# Tuning a minibinder against a DNA-binding protein from Bacilli

The target is a DNA-binding protein from Bacilli, or possibly one domain of it.

Target sequence: MNTPDKVPLILGRYVNQQTLMKELHIGFDTLKMLHLNGLEAVIIGRQHLYDLEDLKNVLNQLKSAEHK

Starting minibinder: MSEAERRRRLIMRLEIAAAALYFAIRDGDESVEFYKEQIEELKGVVRRLVESESKRRRLLRRLNRLRRAVERGEPRKELLHELVSIMEEIEEAL

A model of the two together, with the target as the first chain:
Amino acid sequence: MNTPDKVPLILGRYVNQQTLMKELHIGFDTLKMLHLNGLEAVIIGRQHLYDLEDLKNVLNQLKSAEHK
Amino acid sequence: MSEAERRRRLIMRLEIAAAALYFAIRDGDESVEFYKEQIEELKGVVRRLVESESKRRRLLRRLNRLRRAVERGEPRKELLHELVSIMEEIEEAL
Repeated sequence: MNTPDKVPLILGRYVNQQTLMKELHIGFDTLKMLHLNGLEAVIIGRQHLYDLEDLKNVLNQLKSAEHK
Repeated sequence: MSEAERRRRLIMRLEIAAAALYFAIRDGDESVEFYKEQIEELKGVVRRLVESESKRRRLLRRLNRLRRAVERGEPRKELLHELVSIMEEIEEAL
């Protein structure tokens, strides 16, 4: 965990919109749906940053609603 | 507000500024002024969050060097490597 290729935990919490969409393989319609279900962006300059814990919670909520 | 809650909010500020700076440099879609703004935010958080005076001074010197490297237009790959290294040192100092 303390090797040169370690990614600091501080850099692992927030991702920008481009990275989120690429890694999740989603488009803007799906991102809009996530926003409607409580996902929020932190806007810094032109960056839209997403808290990965917030994303996890939104996805868990959607999974629970689908199961019902 | 508790001291633990204040510390958590400072860590959140740190995480946001670090991510904003990292992706801005990686993607090349923000101004040098934006980079400098995030570096100043990181310095502000370090001043409040890092208790060891010697570690705090070292981190502030590294952040100032990063700011100068940004101002000189150093290669993005080099800027990102230095940023990651600084964040590792911050994490270890907490």

All structures and binding effects here are model predictions, and experiments might show something different.

## 1. Glu30→Asp

Predicted affinity is essentially unchanged. Binder residue 30 sits in a loop, where Glu lies against the target's Arg46 and hydrogen-bonds to its backbone. The shorter Asp does both and adds a hydrogen bond to target Gln47, while binder Asp29 loses its backbone bond to Arg46. The changes seem to cancel, and the starting design remains the parent.

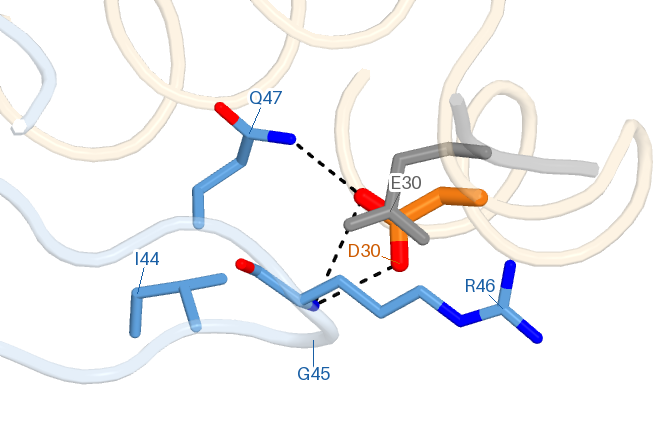
Glu30→Asp beside target Arg46 and Gln47, with the old side chain in gray, the new one in orange and target residues in blue. Each close-up shows one of several predicted models, with close polar atoms joined by dashes; the description keeps to bonds found in a majority of the models.

## 2. Glu15→Arg, Ala18→Tyr, Phe23→Asn, Arg26→Ser

This mutant is predicted to bind far more weakly, and it cannot be placed reliably on the target. All four mutations lie in the binder's first helix. In the parent, Glu15 rests on target Ile10, Arg13 and Tyr14, Ala18 grazes Ile10 and Leu11, Phe23 covers Val15 and Asn16, and Arg26 hydrogen-bonds to Thr19. Charge repulsion near Arg13, crowding by the new Tyr and loss of the Phe ring could all contribute.

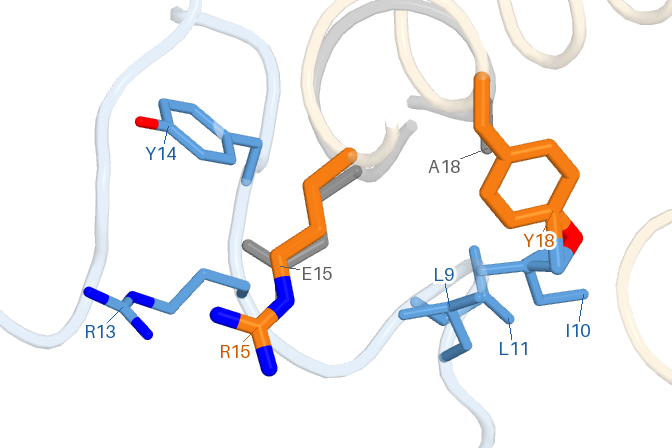
Glu15→Arg and Ala18→Tyr, with target Ile10, Leu11, Arg13 and Tyr14.

## 3. Glu15→Trp, Phe23→Gln, Glu30→Trp, Met87→Phe

Predicted affinity falls sharply. The binder's Trp15 and Phe87 keep their predecessors' partners, the latter at target Pro8, Ile10 and Leu11. Gln23 trades an aromatic ring for hydrogen bonds to target Tyr14 and Asn16, while Trp30 lets go of Arg46. The new polar bonds evidently don't make up for the other changes, though no single mutation can be blamed.

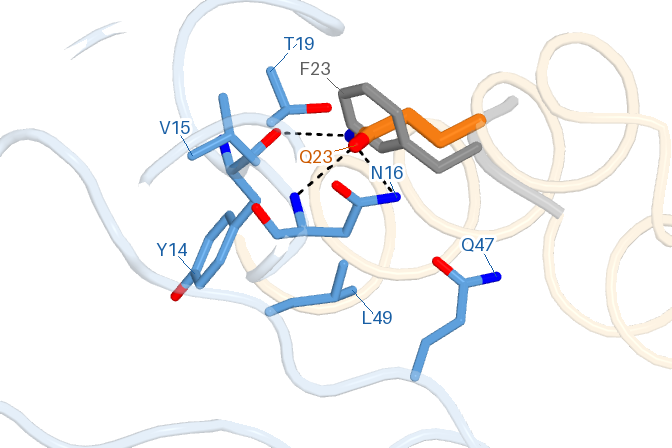
Phe23→Gln beside target Tyr14, Val15 and Asn16.

## 4. Ala24→His

The modelled interface deteriorates badly. Binder Ala24 only brushes target Gln47, whereas His presses against it and hydrogen-bonds to the backbone of Ile44, Arg46 and Gln47. The contacts alone don't explain the loss. Perhaps the ring is too bulky here, or burying its polar atoms costs more than the bonds repay.

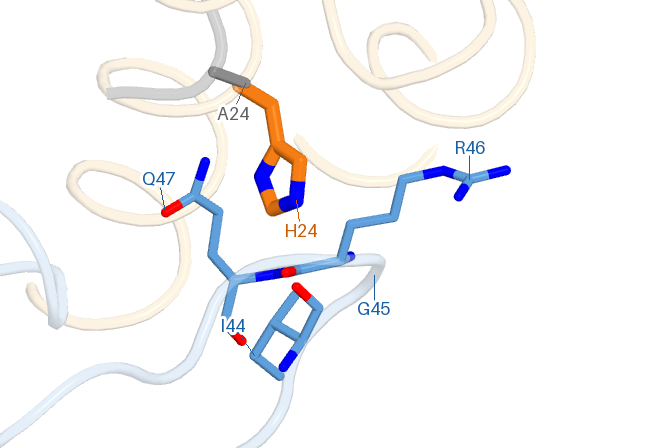
Ala24→His next to target Ile44, Gly45, Arg46 and Gln47.

## 5. Ala18→Gly, Ala20→Ile, Arg26→Tyr, Glu91→Lys

Predicted affinity decreases, and the binder docks differently. Its residue 20 leaves target Ile44 for Leu59 and Lys63, and residue 91 leaves Pro8 and Leu9 for the backbone of His25. Gly18 and Tyr26 find no lasting partners. Extra bulk at 20 or the charge reversal at 91 may disfavor the original site.

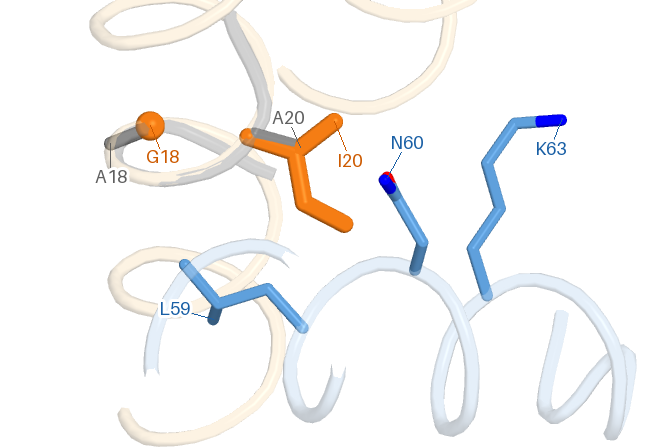
Ala20→Ile and Ala18→Gly, with the old binder laid onto the new pose near target Leu59, Asn60 and Lys63.

## 6. Arg26→Ile

Predicted affinity holds about level. Binder residue 26 gives up its hydrogen bond to target Thr19 and leans on Thr3 instead. Binder Arg76 and Leu80 also reach the target's N-terminal stretch, at Met1 and Pro4, while Asp29 loses its bond to Gln47. This looks like an even trade of polar contacts for packing, and the parent stays.

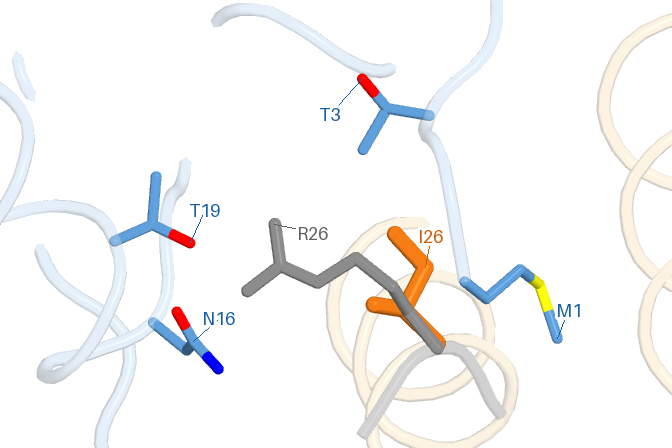
Arg26→Ile among target Met1, Thr3, Asn16 and Thr19.

## 7. Lys77→Glu

The mutant is predicted to bind about as tightly as the parent. Position 77, in the binder's fourth helix, makes no lasting target contact with either charge, which probably explains the indifference. The mutation is not kept.

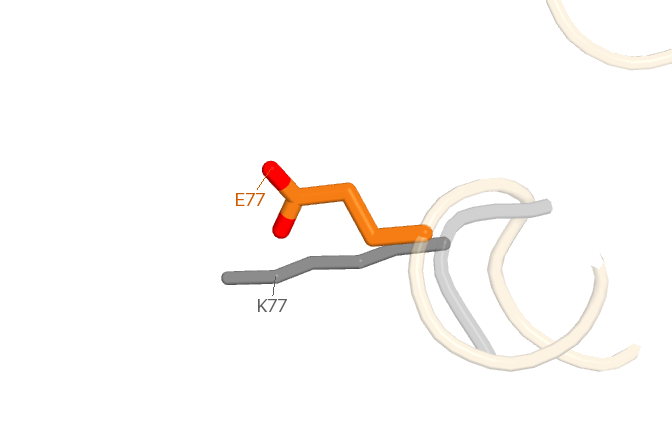
Lys77→Glu, with no target residue close enough to draw.

## 8. Ala18→Gly, Phe23→Tyr, Tyr35→Glu, Lys77→Glu

Predicted affinity rises, and this mutant becomes the parent. Binder Tyr23 keeps an aromatic ring on target Val15 and Asn16, Gly18 just grazes Leu11, and neither new Glu engages the target. Meanwhile, binder Tyr22 gains contact with target Leu11, and Ile90 with Ile10.

Removing the methyl group at 18 may let the helices settle closer to this hydrophobic patch. Credit can't be assigned, however: only Lys77→Glu has been tried alone, to little effect.

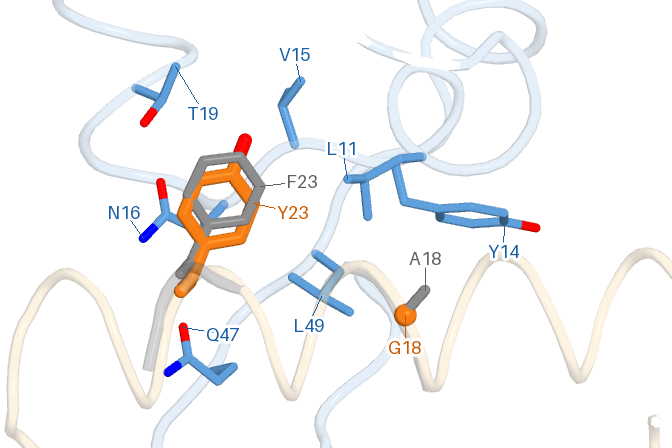
Phe23→Tyr and Ala18→Gly, with target Leu11, Tyr14, Val15 and Asn16.

## 9. Ile16→Val, Glu30→Lys, Glu53→Asp, Glu91→Ala

Here predicted affinity drops steeply. Binder Val16 still meets target Tyr14, Val42 and Ile44, and position 53 stays out of the interface. But Lys30 abandons target Gly45 and Arg46, touching only Gln47, and Ala91 touches Val7 in place of Pro8, Leu9 and Ile10. The hydrogen bonds of both glutamates disappear, a plausible source of the loss.

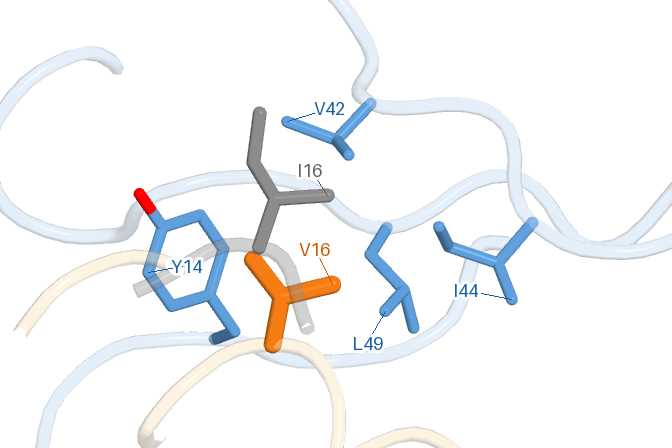
Ile16→Val against target Tyr14, Val42, Ile44 and Leu49.

## 10. Ile90→Phe

Predicted affinity barely moves. Ile90, in the binder's fourth helix, packs against target Ile10, while Phe only skims it, and binder Glu91 slips off Pro8. This peripheral contact seems forgiving, but the larger ring offers no advantage, so Ile stays.

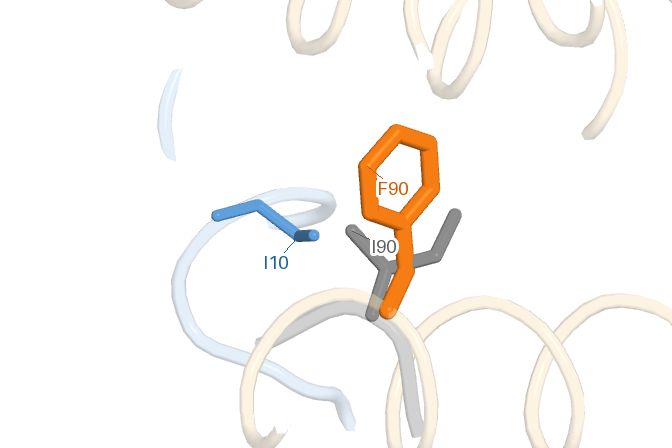
Ile90→Phe beside target Ile10.

## 11. Met12→Ala, Ile16→Ser, Tyr23→His, Phe34→Leu

The mutant is predicted to bind much more weakly, with no trustworthy docked arrangement. In the parent, Met12 brushes target Tyr14, Ile16 sits on Tyr14, Val42 and Ile44, Tyr23 covers Val15 and Asn16, and Phe34 lies over Ile44 and Gly45. Every replacement is smaller, so together they probably remove too much of the nonpolar surface facing the target's strands.

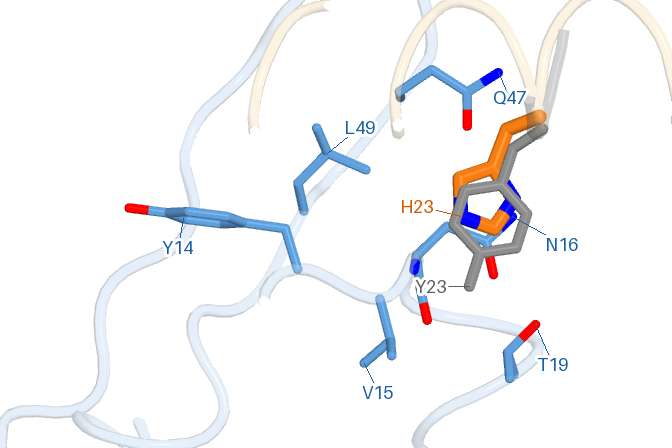
Tyr23→His near target Val15 and Asn16, with the mutant laid onto the earlier design's pose.

## 12. Tyr23→His

With this mutation alone, predicted affinity decreases. Binder His23 still lies on target Val15 and Asn16, and even adds a hydrogen bond to the Asn16 backbone. The site appears to value a larger, less polar ring over an extra bond.

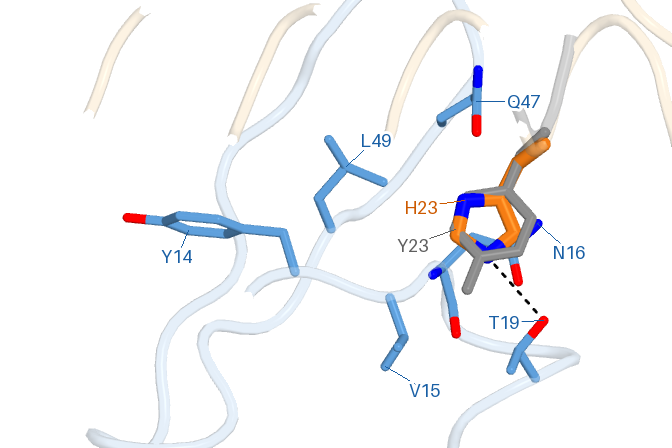
Tyr23→His against target Val15 and Asn16.

## 13. Tyr23→Glu, Glu30→Gly, Glu33→Lys, Leu94→Asp

The modelled interface deteriorates severely, leaving no dependable pose. The parent's Glu33 and Leu94 have no stable target partners, so the other two mutations are likelier causes. Glu23 replaces the ring on target Val15 with a charge, and Gly30 removes the side chain that lies along target Gly45 and Arg46.

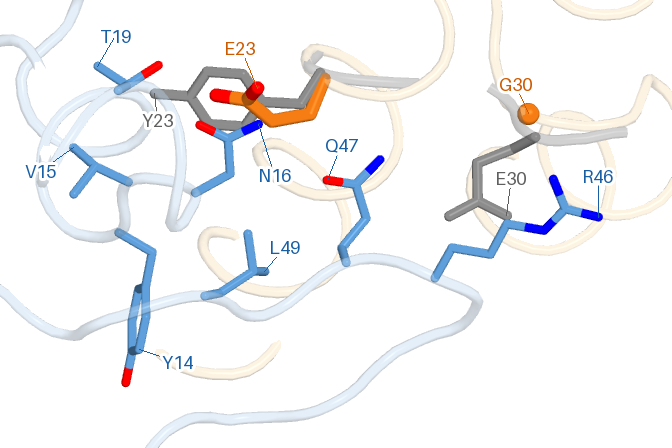
Tyr23→Glu and Glu30→Gly near target Val15, Asn16 and Arg46, with the mutant laid onto the earlier design's pose.

## 14. Arg26→Ile

In the current parent, this mutation is predicted to make binding tighter, and it is carried forward. Binder residue 26 again exchanges its hydrogen bond to target Thr19 for packing on Thr3, and binder Arg76 reaches Met1. This time, binder Tyr22 also picks up target Pro4 and Val7.

The same swap was neutral in mutant 6. The mutations inherited from mutant 8 may help the target's N-terminal stretch lie against the binder, a reminder that a mutation's value depends on its background.

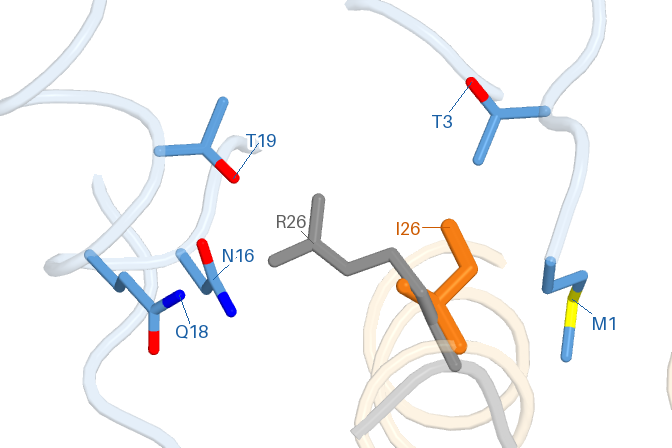
Arg26→Ile with target Met1, Thr3, Asn16, Gln18 and Thr19.

## 15. Glu15→Leu

Predicted affinity falls. Binder Leu15 touches the same target residues as Glu (Ile10, Arg13 and Tyr14) but offers no negative charge to complement Arg13. Despite some new packing elsewhere, binder Ile90 loses target Ile10, and Glu91 loses both Pro8 and its bond to the Ile10 backbone. Either the missing charge or this loosening could be responsible.

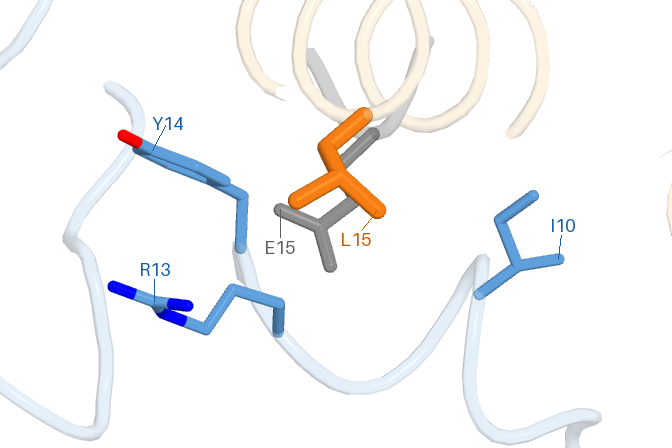
Glu15→Leu beside target Ile10, Arg13 and Tyr14.

## 16. Glu15→Gln, Asp29→Glu, Phe34→Leu, Glu91→Leu

This combination is predicted to bind more weakly. Binder Gln15 keeps its neighbors but lacks the charge, Glu29 stays marginal near target Arg46, and Leu34 holds Ile44 but not Gly45. The clearest change is at binder position 91, where Leu cannot hydrogen-bond to the backbone of target Leu9 and Ile10 and loses steady contact altogether.

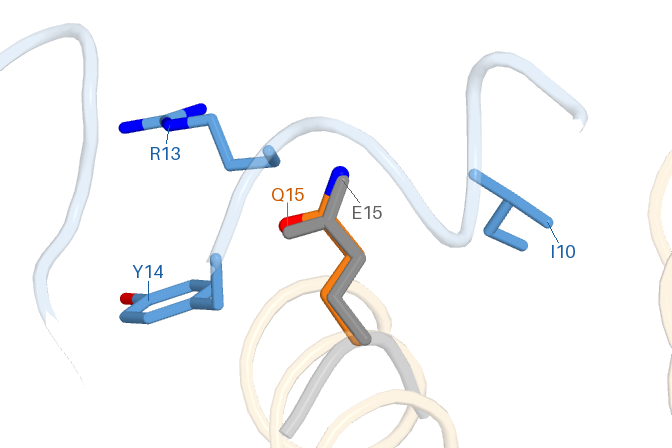
Glu15→Gln beside target Ile10, Arg13 and Tyr14.

## 17. Leu14→Ile, Glu15→Arg, Ile26→Glu, Glu30→Leu

A large decrease in predicted affinity accompanies a shift in pose. Binder residues 14 and 15 slide from target Ile10 to Leu9, and Arg15 sits near the like-charged Arg13. Binder Glu26 leaves target Thr3, Tyr22 loses Pro4 and Val7, and Leu30 lacks the bond to the Arg46 backbone. Repulsion and lost anchoring probably add up.

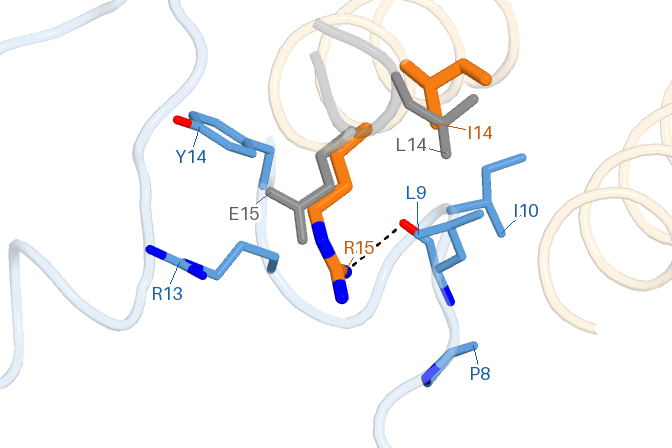
Glu15→Arg and Leu14→Ile, with target Leu9, Ile10, Arg13 and Tyr14.

## 18. Ala20→Met

Predicted affinity plunges. Binder Ala20 rests on target Ile44, while Met also reaches Val42, Gln47 and Leu49, and binder Glu30 moves from Gly45 toward Gln47. The broader contact doesn't account for the result. A long side chain may wedge apart surfaces that fit closely around Ala.

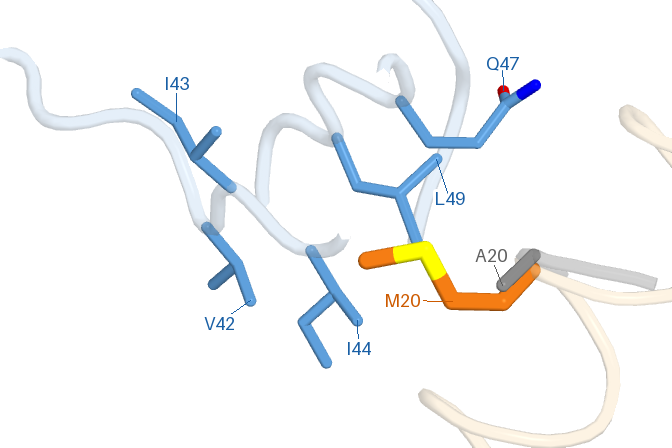
Ala20→Met among target Val42, Ile44, Gln47 and Leu49.

## The resulting design

The best design is mutant 14, which carries Ala18→Gly, Phe23→Tyr, Arg26→Ile, Tyr35→Glu and Lys77→Glu. It is predicted to bind far more tightly than the starting design, with a confidently modelled interface.

Final sequence: MSEAERRRRLIMRLEIAGAALYYAIIDGDESVEFEKEQIEELKGVVRRLVESESKRRRLLRRLNRLRRAVERGEPREELLHELVSIMEEIEEAL

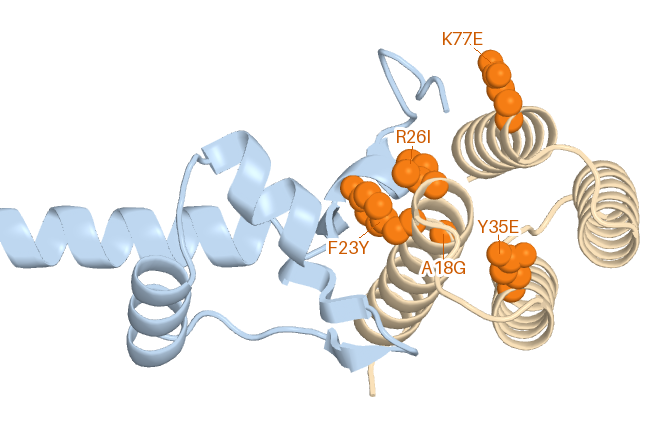
The final complex, with the target in pale blue, the binder in pale orange and side chains that differ from the start as orange spheres.

## What this target wants

The predictions favor a close, largely nonpolar fit along the target's strands. Binder Ile16 and Ala19 lie on target Tyr14, Ala20 and Phe34 on Ile44, and a large aromatic ring at 23 covers Val15 and Asn16. Small residues suit binder positions 20 and 24, and probably 18.

A second surface holds the target's N-terminal stretch. Binder Leu14, Met87 and Ile90 gather around target Ile10, Tyr22 spans Pro4, Val7 and Leu11, and Ile26 and Leu80 meet Thr3. Hydrophobic or aromatic side chains are favored here, though the benefit of Ile26 depends on the rest of the design.

Acidic binder residues supply the polar anchors: Glu15 beside target Arg13, Asp27 at Asn16, Glu or Asp at 30 against Arg46, and Glu91 on the backbone of Leu9 and Ile10. The evidence for keeping 30 and 91 acidic comes from combined mutations, and 27 was never varied.

The predictions argue against bulk at binder positions 20 and 24, smaller polar residues at 23, and removing or reversing those negative charges. Extra contacts are no guarantee either: Met20, His23 and His24 each add some, and each lowers predicted affinity.